A methionine on one of the target's helices offers a nonpolar foothold in a site otherwise rich in charged and polar side chains. The target is a glycerol dehydratase reactivase beta/small subunit family protein from an unclassified Haladaptatus, and the binder was a 115-residue nanobody. Nothing was measured in a lab: all structures and outcomes were computed.

Target sequence: MSNTVPSLRPQILVYHHGGRCDVLDFVEYGIEEEGVPWQVERIPRDELLMVANMAAEDSRLGIGIAIGDGNPSRIVLQHERMPEEQPIFDLSSPTTTQARLLGANSARLAKRTPLKRIRE

Starting nanobody, numbered sequentially along the chain: QVQLQESGGGLVQAGGSLRLSCAASGSIFSYYNMTWYRQAPGKQREWVATMSPSGRKIYASSVEGRFTLSRDNAKNTVYLQMNSLKPEDTAVYYCNLNVDDVDYWGQGTQVTVSS

Predicted complex (target, then binder):
Amino acid sequence: MSNTVPSLRPQILVYHHGGRCDVLDFVEYGIEEEGVPWQVERIPRDELLMVANMAAEDSRLGIGIAIGDGNPSRIVLQHERMPEEQPIFDLSSPTTTQARLLGANSARLAKRTPLKRIRE
Amino acid sequence: QVQLQESGGGLVQAGGSLRLSCAASGSIFSYYNMTWYRQAPGKQREWVATMSPSGRKIYASSVEGRFTLSRDNAKNTVYLQMNSLKPEDTAVYYCNLNVDDVDYWGQGTQVTVSS
């Protein structure tokens, strides 16, 4: 595997609490299907509204995702212009289908295309 | 390739202070989170604090109020000021980047707090 430092291009930032998990994988699949670059980093904090806001601030696209792998699991999609307490999506115990849709919606938000409905 | 180097560890009495440094081989702290971890003998590695690219600082509850992050962008260095040190802070301290599940670690610096 290359030890190359990742590029400086605009990217969606995905901050996850723990190790790799199905929710994270399916978020990535959703983003990839929409063709927008992203980067994953580990931030082991469970205040996910704050973490998602942090990811959105750090993203040159202004879009951040926080993933908690606790029980229950949770994913939060945020845009830098939204208040920390008002994320775009905040899903508790998401299915892999919901995680994939959230990933797709993060990319769609960057492309300014209509968001897909995520049913709970 | 990413290179990280910690320094500033040592032996200090309880209640004392140390400042750790993590120097990077390039301007990576403007783009990635830098995280301090620590590992005491026989224990799992523990998250301590993170400095975000935008300059946000977050801390583990066990160190909040006692440890402070700062950054010198000209030197590509992040600092961890550790005050009011306790024996339970004794550990090897590591700086880390984790990007797409690839970990980049420094060599570690030993901090020992005697009672």

That methionine, target M54, lay against S52, R56 and I58 of the binder's CDR2, a loop that also reached target E57 and D58. CDR3 ran beside the target strand spanning W38 to I43, while CDR1 touched both that strand and the target's N-terminal loop. Each variant was made from, and compared with, the best design so far, called the parent.

Following Y32F, the complex showed improved predicted binding, and the swap was kept. The CDR1 tyrosine had rested against target V5, P6 and Q39; phenylalanine stayed with P6 and Q39 but traded V5 for E41. The hydroxyl had no hydrogen-bond partner on the target, so removing it may have let the ring settle at little cost.

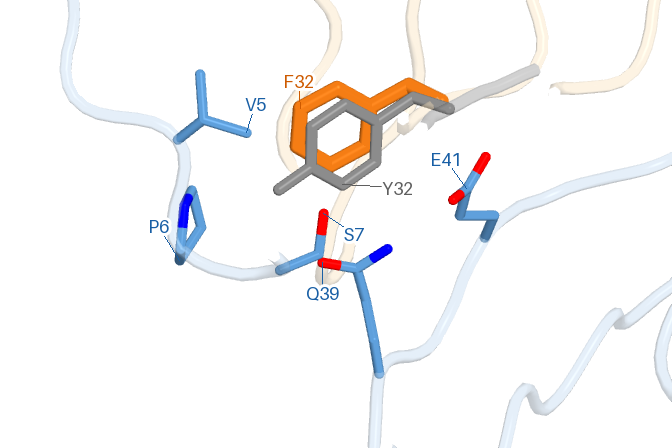
Y32F with target V5, P6, S7, Q39 and E41, showing the old side chain in gray, the new one in orange and target residues in blue. Dashes in these pictures mark polar contacts in a single prediction; the description keeps to bonds found in a majority of the models.

With V99Y included, the binder was predicted to fall far short of the parent. Valine had sat against target Q39, which tyrosine only grazed. Binder F32 and N98 also lost packing, and the binder's D100 side chain let go of the target V40 backbone. With these neighbors, the larger ring apparently unsettled CDR3.

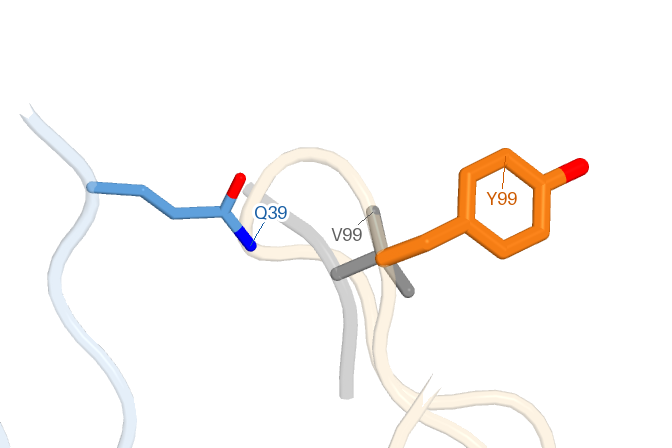
V99Y beside target Q39, with the old binder laid onto the new pose.

When the binder acquired I58L, the modelled complex became more stable, and this variant became the parent. Leucine stayed against target M50 and M54 but gave up R45, and binder S52 lost a hydrogen bond to target D58. Those losses do not explain the gain, though leucine's shape may suit the flexible methionines better.

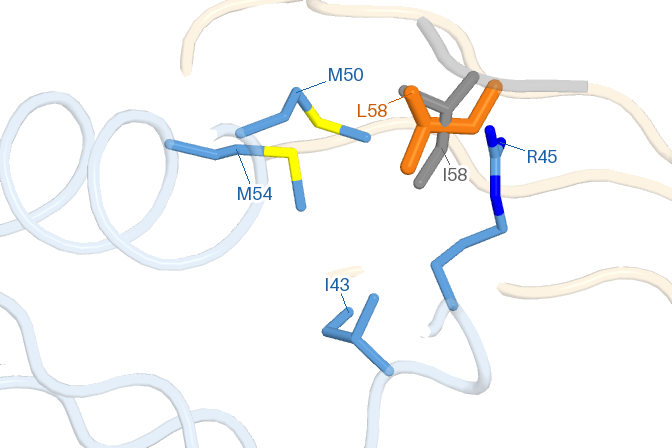
I58L among target I43, R45, M50 and M54.

What D101N produced was weaker predicted binding. Removing the charge cost a salt bridge to target R20, and the amide instead met target Q39 and hydrogen-bonded to the backbone of W38 and V40. Binder T50 and N98 gained contacts while F32 and N33 lost some, an exchange that seemingly did not pay in this parent.

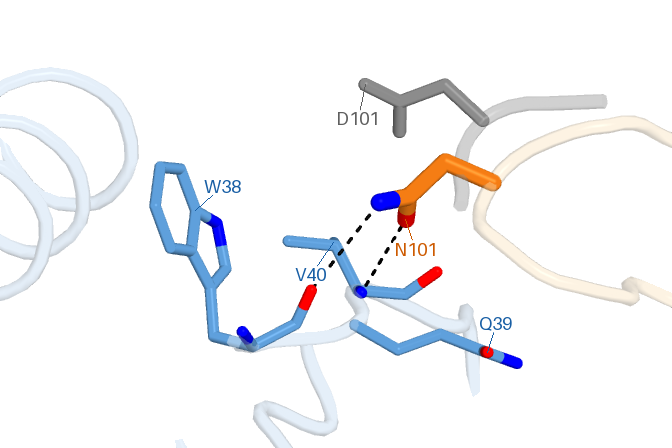
D101N near target W38, Q39 and V40, with the old binder overlaid on the new pose.

Once S27K+F32Y+D100E was made, the computed interaction was undermined. Binder position 27 had no steady contact either way, and the restored tyrosine lost target E41. Binder D100 had held the target V40 backbone through both main chain and side chain, whereas glutamate merely brushed Q39 and V40. Its extra length is a plausible cause, but so is undoing Y32F.

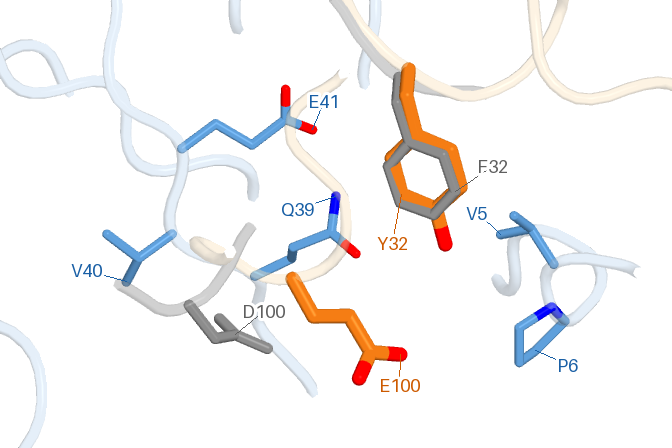
F32Y and D100E with target V5, P6, Q39, V40 and E41.

I28R+Y31K+L58I appeared highly detrimental to predicted binding, and the binder could not be placed reliably. In the parent, binder Y31 had leaned on target L8 and binder L58 on the target methionines, while I28 made no lasting contact. Replacing a ring with a charge beside leucine could be costly, but the blame cannot be divided among the swaps.

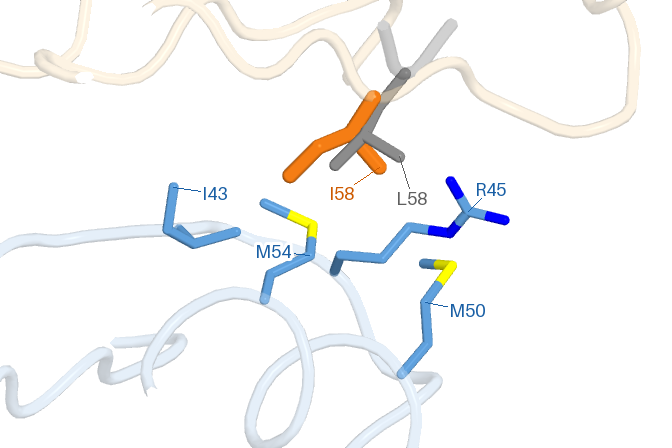
L58I with target I43, R45, M50 and M54.

Following N98I, the complex showed impaired binding in the prediction. Asparagine had lain against target R42 and hydrogen-bonded to its backbone, which an isoleucine side chain cannot do. The new residue only skimmed target Q39 and E41, and binder F32 and N33 lost some contacts. In this loop, a polar anchor seems to have been surrendered for little packing.

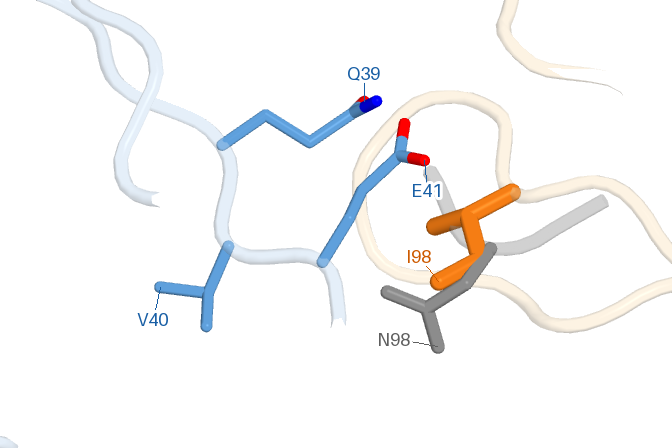
N98I beside target Q39, V40 and E41, with the old binder superimposed on the new pose.

As long as it carried S54N, the binder was expected to underperform the parent badly. Serine had touched target E57 and hydrogen-bonded to target D58 through both backbone and hydroxyl. The variant had no dependable pose, so the idea that this CDR2 turn lacks room for an amide remains an inference.

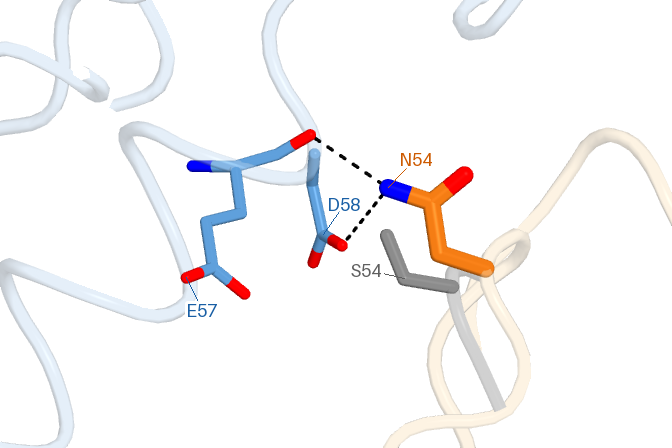
S54N with target E57 and D58.

With the binder given D103K, the modelled complex was far less stable. Aspartate had formed a salt bridge with target R42; lysine found no steady partner, and contacts rearranged around binder F32, N33, T50 and N98. Placing a positive charge near that arginine probably turned attraction into repulsion.

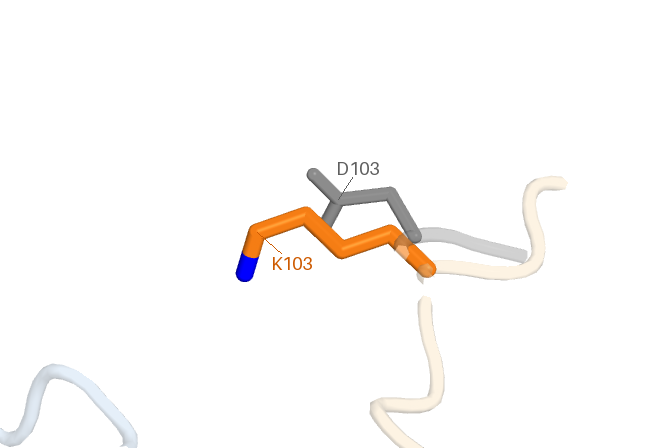
D103K, with the old binder laid onto the new pose and no target residue near enough to draw.

What Y31R+N98G+D100V produced was far weaker predicted binding, with no trustworthy pose. Together the swaps removed the ring against target L8 and the side chains that bonded to the backbone of target R42 and V40. Glycine may also have loosened CDR3, though no individual effect was isolated.

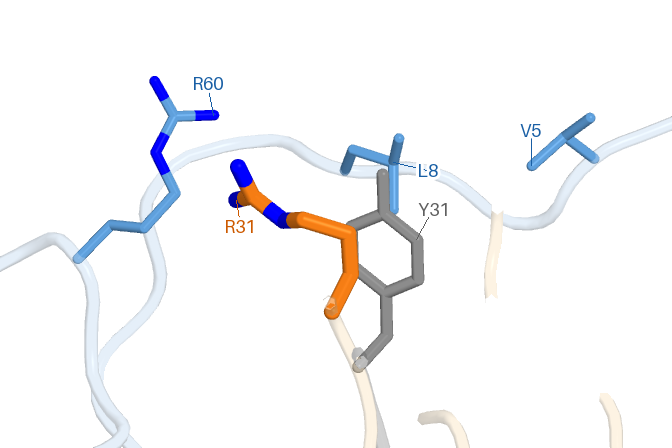
Y31R with target V5, L8 and R60.

Once S52K was made, the modelled interaction was severely undermined. Serine had fitted against target M54. Lysine reached target Y15 with a hydrogen bond, E41 with a salt bridge and D58 by packing, but the binder now sat differently. The long side chain probably did not fit the original arrangement, and attractive local contacts did not compensate.

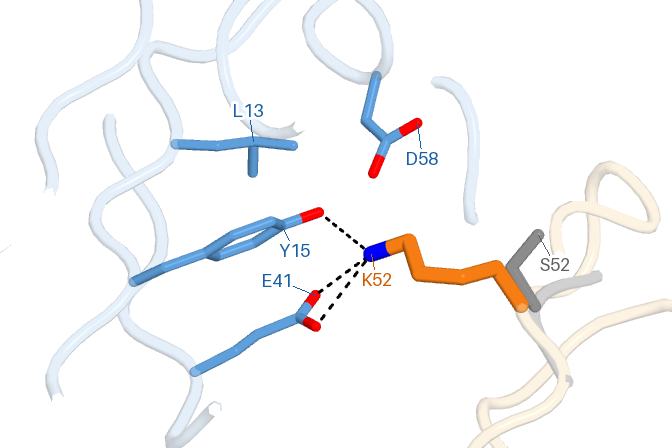
S52K among target L13, Y15, E41 and D58, with the old binder overlaid on the new pose.

N98I+V99Y+D101N appeared beneficial to predicted binding and was carried forward, although each swap had hurt alone. In a shifted pose, binder I98 lay against target Q39 and E41, and binder Y99 reached target P6 and hydrogen-bonded to the S7 backbone. Binder N101 gave up target R20 for hydrogen bonds with the W38 backbone and with Q39.

Elsewhere, binder D100 gained a salt bridge to target R9, binder T50 met target I43, and binder S54 bonded to target E57, while CDR1 lost some contacts. The swaps seem to have supported a new seating of CDR3 that none could secure separately.

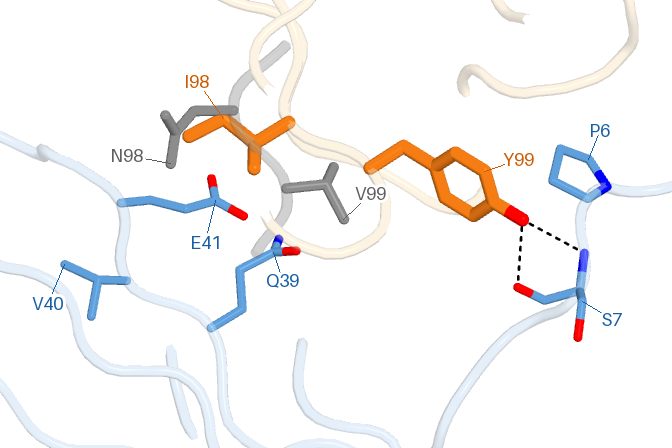
N98I and V99Y with target P6, S7, Q39, V40 and E41, the old binder laid onto the new pose.

Following D100S, predicted binding was greatly impaired, and no reliable pose emerged. Aspartate had paired with target R9 while its backbone bonded to target Q39. Serine is shorter and neutral, so losing the salt bridge is the likeliest explanation.

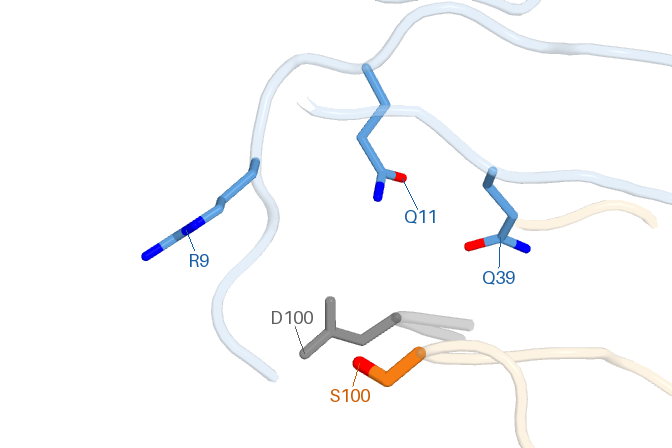
D100S with target R9, Q11 and Q39.

With F29V included, the binder was predicted to outbind the parent, and the swap was retained. Neither residue at this CDR1 position touched the target steadily, so the contacts do not explain the gain. An indirect effect on loop shape is possible.

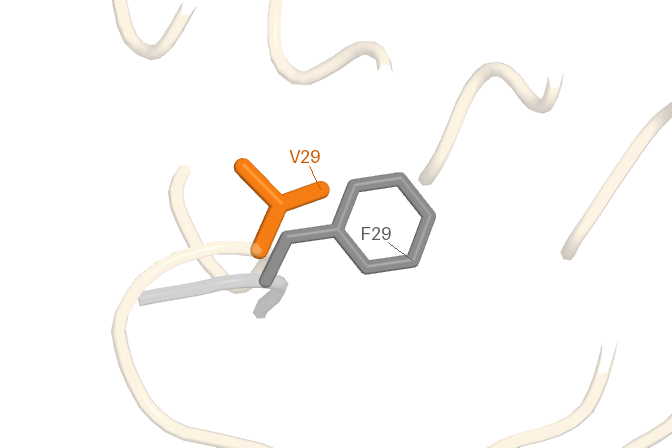
F29V, with no target residue close enough to draw.

When the binder acquired I98N, the computed complex was much less stable. Isoleucine had packed against target Q39 and E41, with a backbone hydrogen bond to Q39. Asparagine hardly reached target V40 and E41 and did not recover its earlier bond to R42, while binder T50 and N101 lost packing. The preference here had reversed, presumably because the surrounding loop had changed.

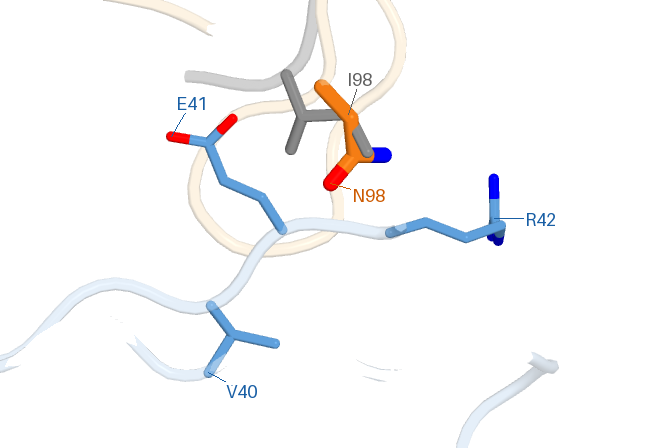
I98N near target V40, E41 and R42, with the old binder superimposed on the new pose.

What S54A+R56K+I98R produced was much weaker modelled binding. Alanine lost serine's hydrogen bond to target E57, and lysine stayed on target M54 without arginine's salt bridge to E57. Binder R98 bonded to the target V40 backbone and still touched E41, but left Q39. Losses at the helix, the strand or both could be responsible.

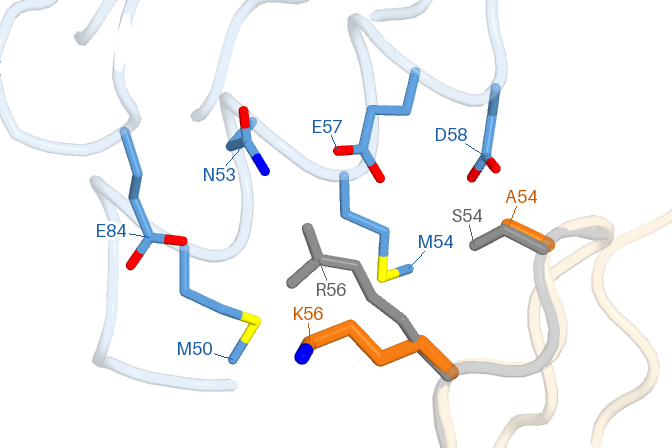
R56K and S54A with target M50, N53, M54, E57, D58 and E84.

The best design overall carried F29V+Y32F+I58L+N98I+V99Y+D101N. It was predicted to bind far better than the starting nanobody, with a confidently modelled interface.

Final sequence: QVQLQESGGGLVQAGGSLRLSCAASGSIVSYFNMTWYRQAPGKQREWVATMSPSGRKLYASSVEGRFTLSRDNAKNTVYLQMNSLKPEDTAVYYCNLIYDNVDYWGQGTQVTVSS

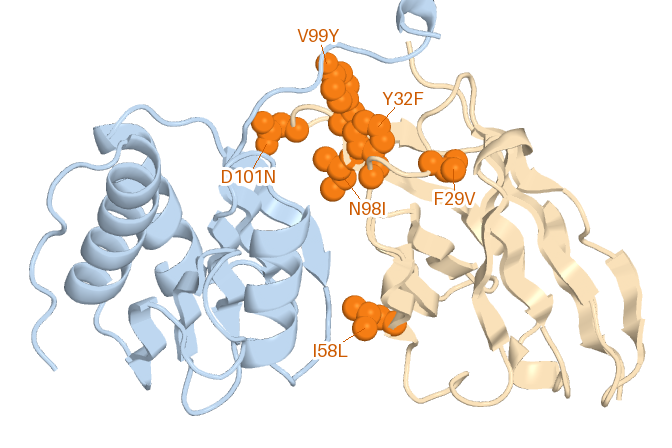
The whole final complex, with the target in pale blue, the binder in pale orange and side chains that differ from the start as orange spheres.

Along the target strand, the predictions favored a CDR3 organized around target Q39: nonpolar I98 against it, aromatic Y99 reaching target P6 and S7, and neutral N101 bonding to the strand. These worked as a set, so swaps that fail singly may deserve testing together. Aspartate was preferred at binder 100, finally facing target R9, and at 103, which paired with target R42 in the earlier pose.

At the target helix, the predictions favored leucine at binder 58 against M50 and M54, small serines at binder 52 and 54, and keeping binder R56 opposite target E57, although R56 was never changed alone. In CDR1 they favored V29 and F32, with the Y31 and F32 rings ending up on target L8. Binder N33 bonded to target Y15 and E41, and binder W47 and Y59 held the target's P44 and R45 loop, but these went untested. The predictions argued against enlarging binder 52 or 54, replacing D100, putting a positive charge at 103, or restoring N98 once Y99 and N101 were in place.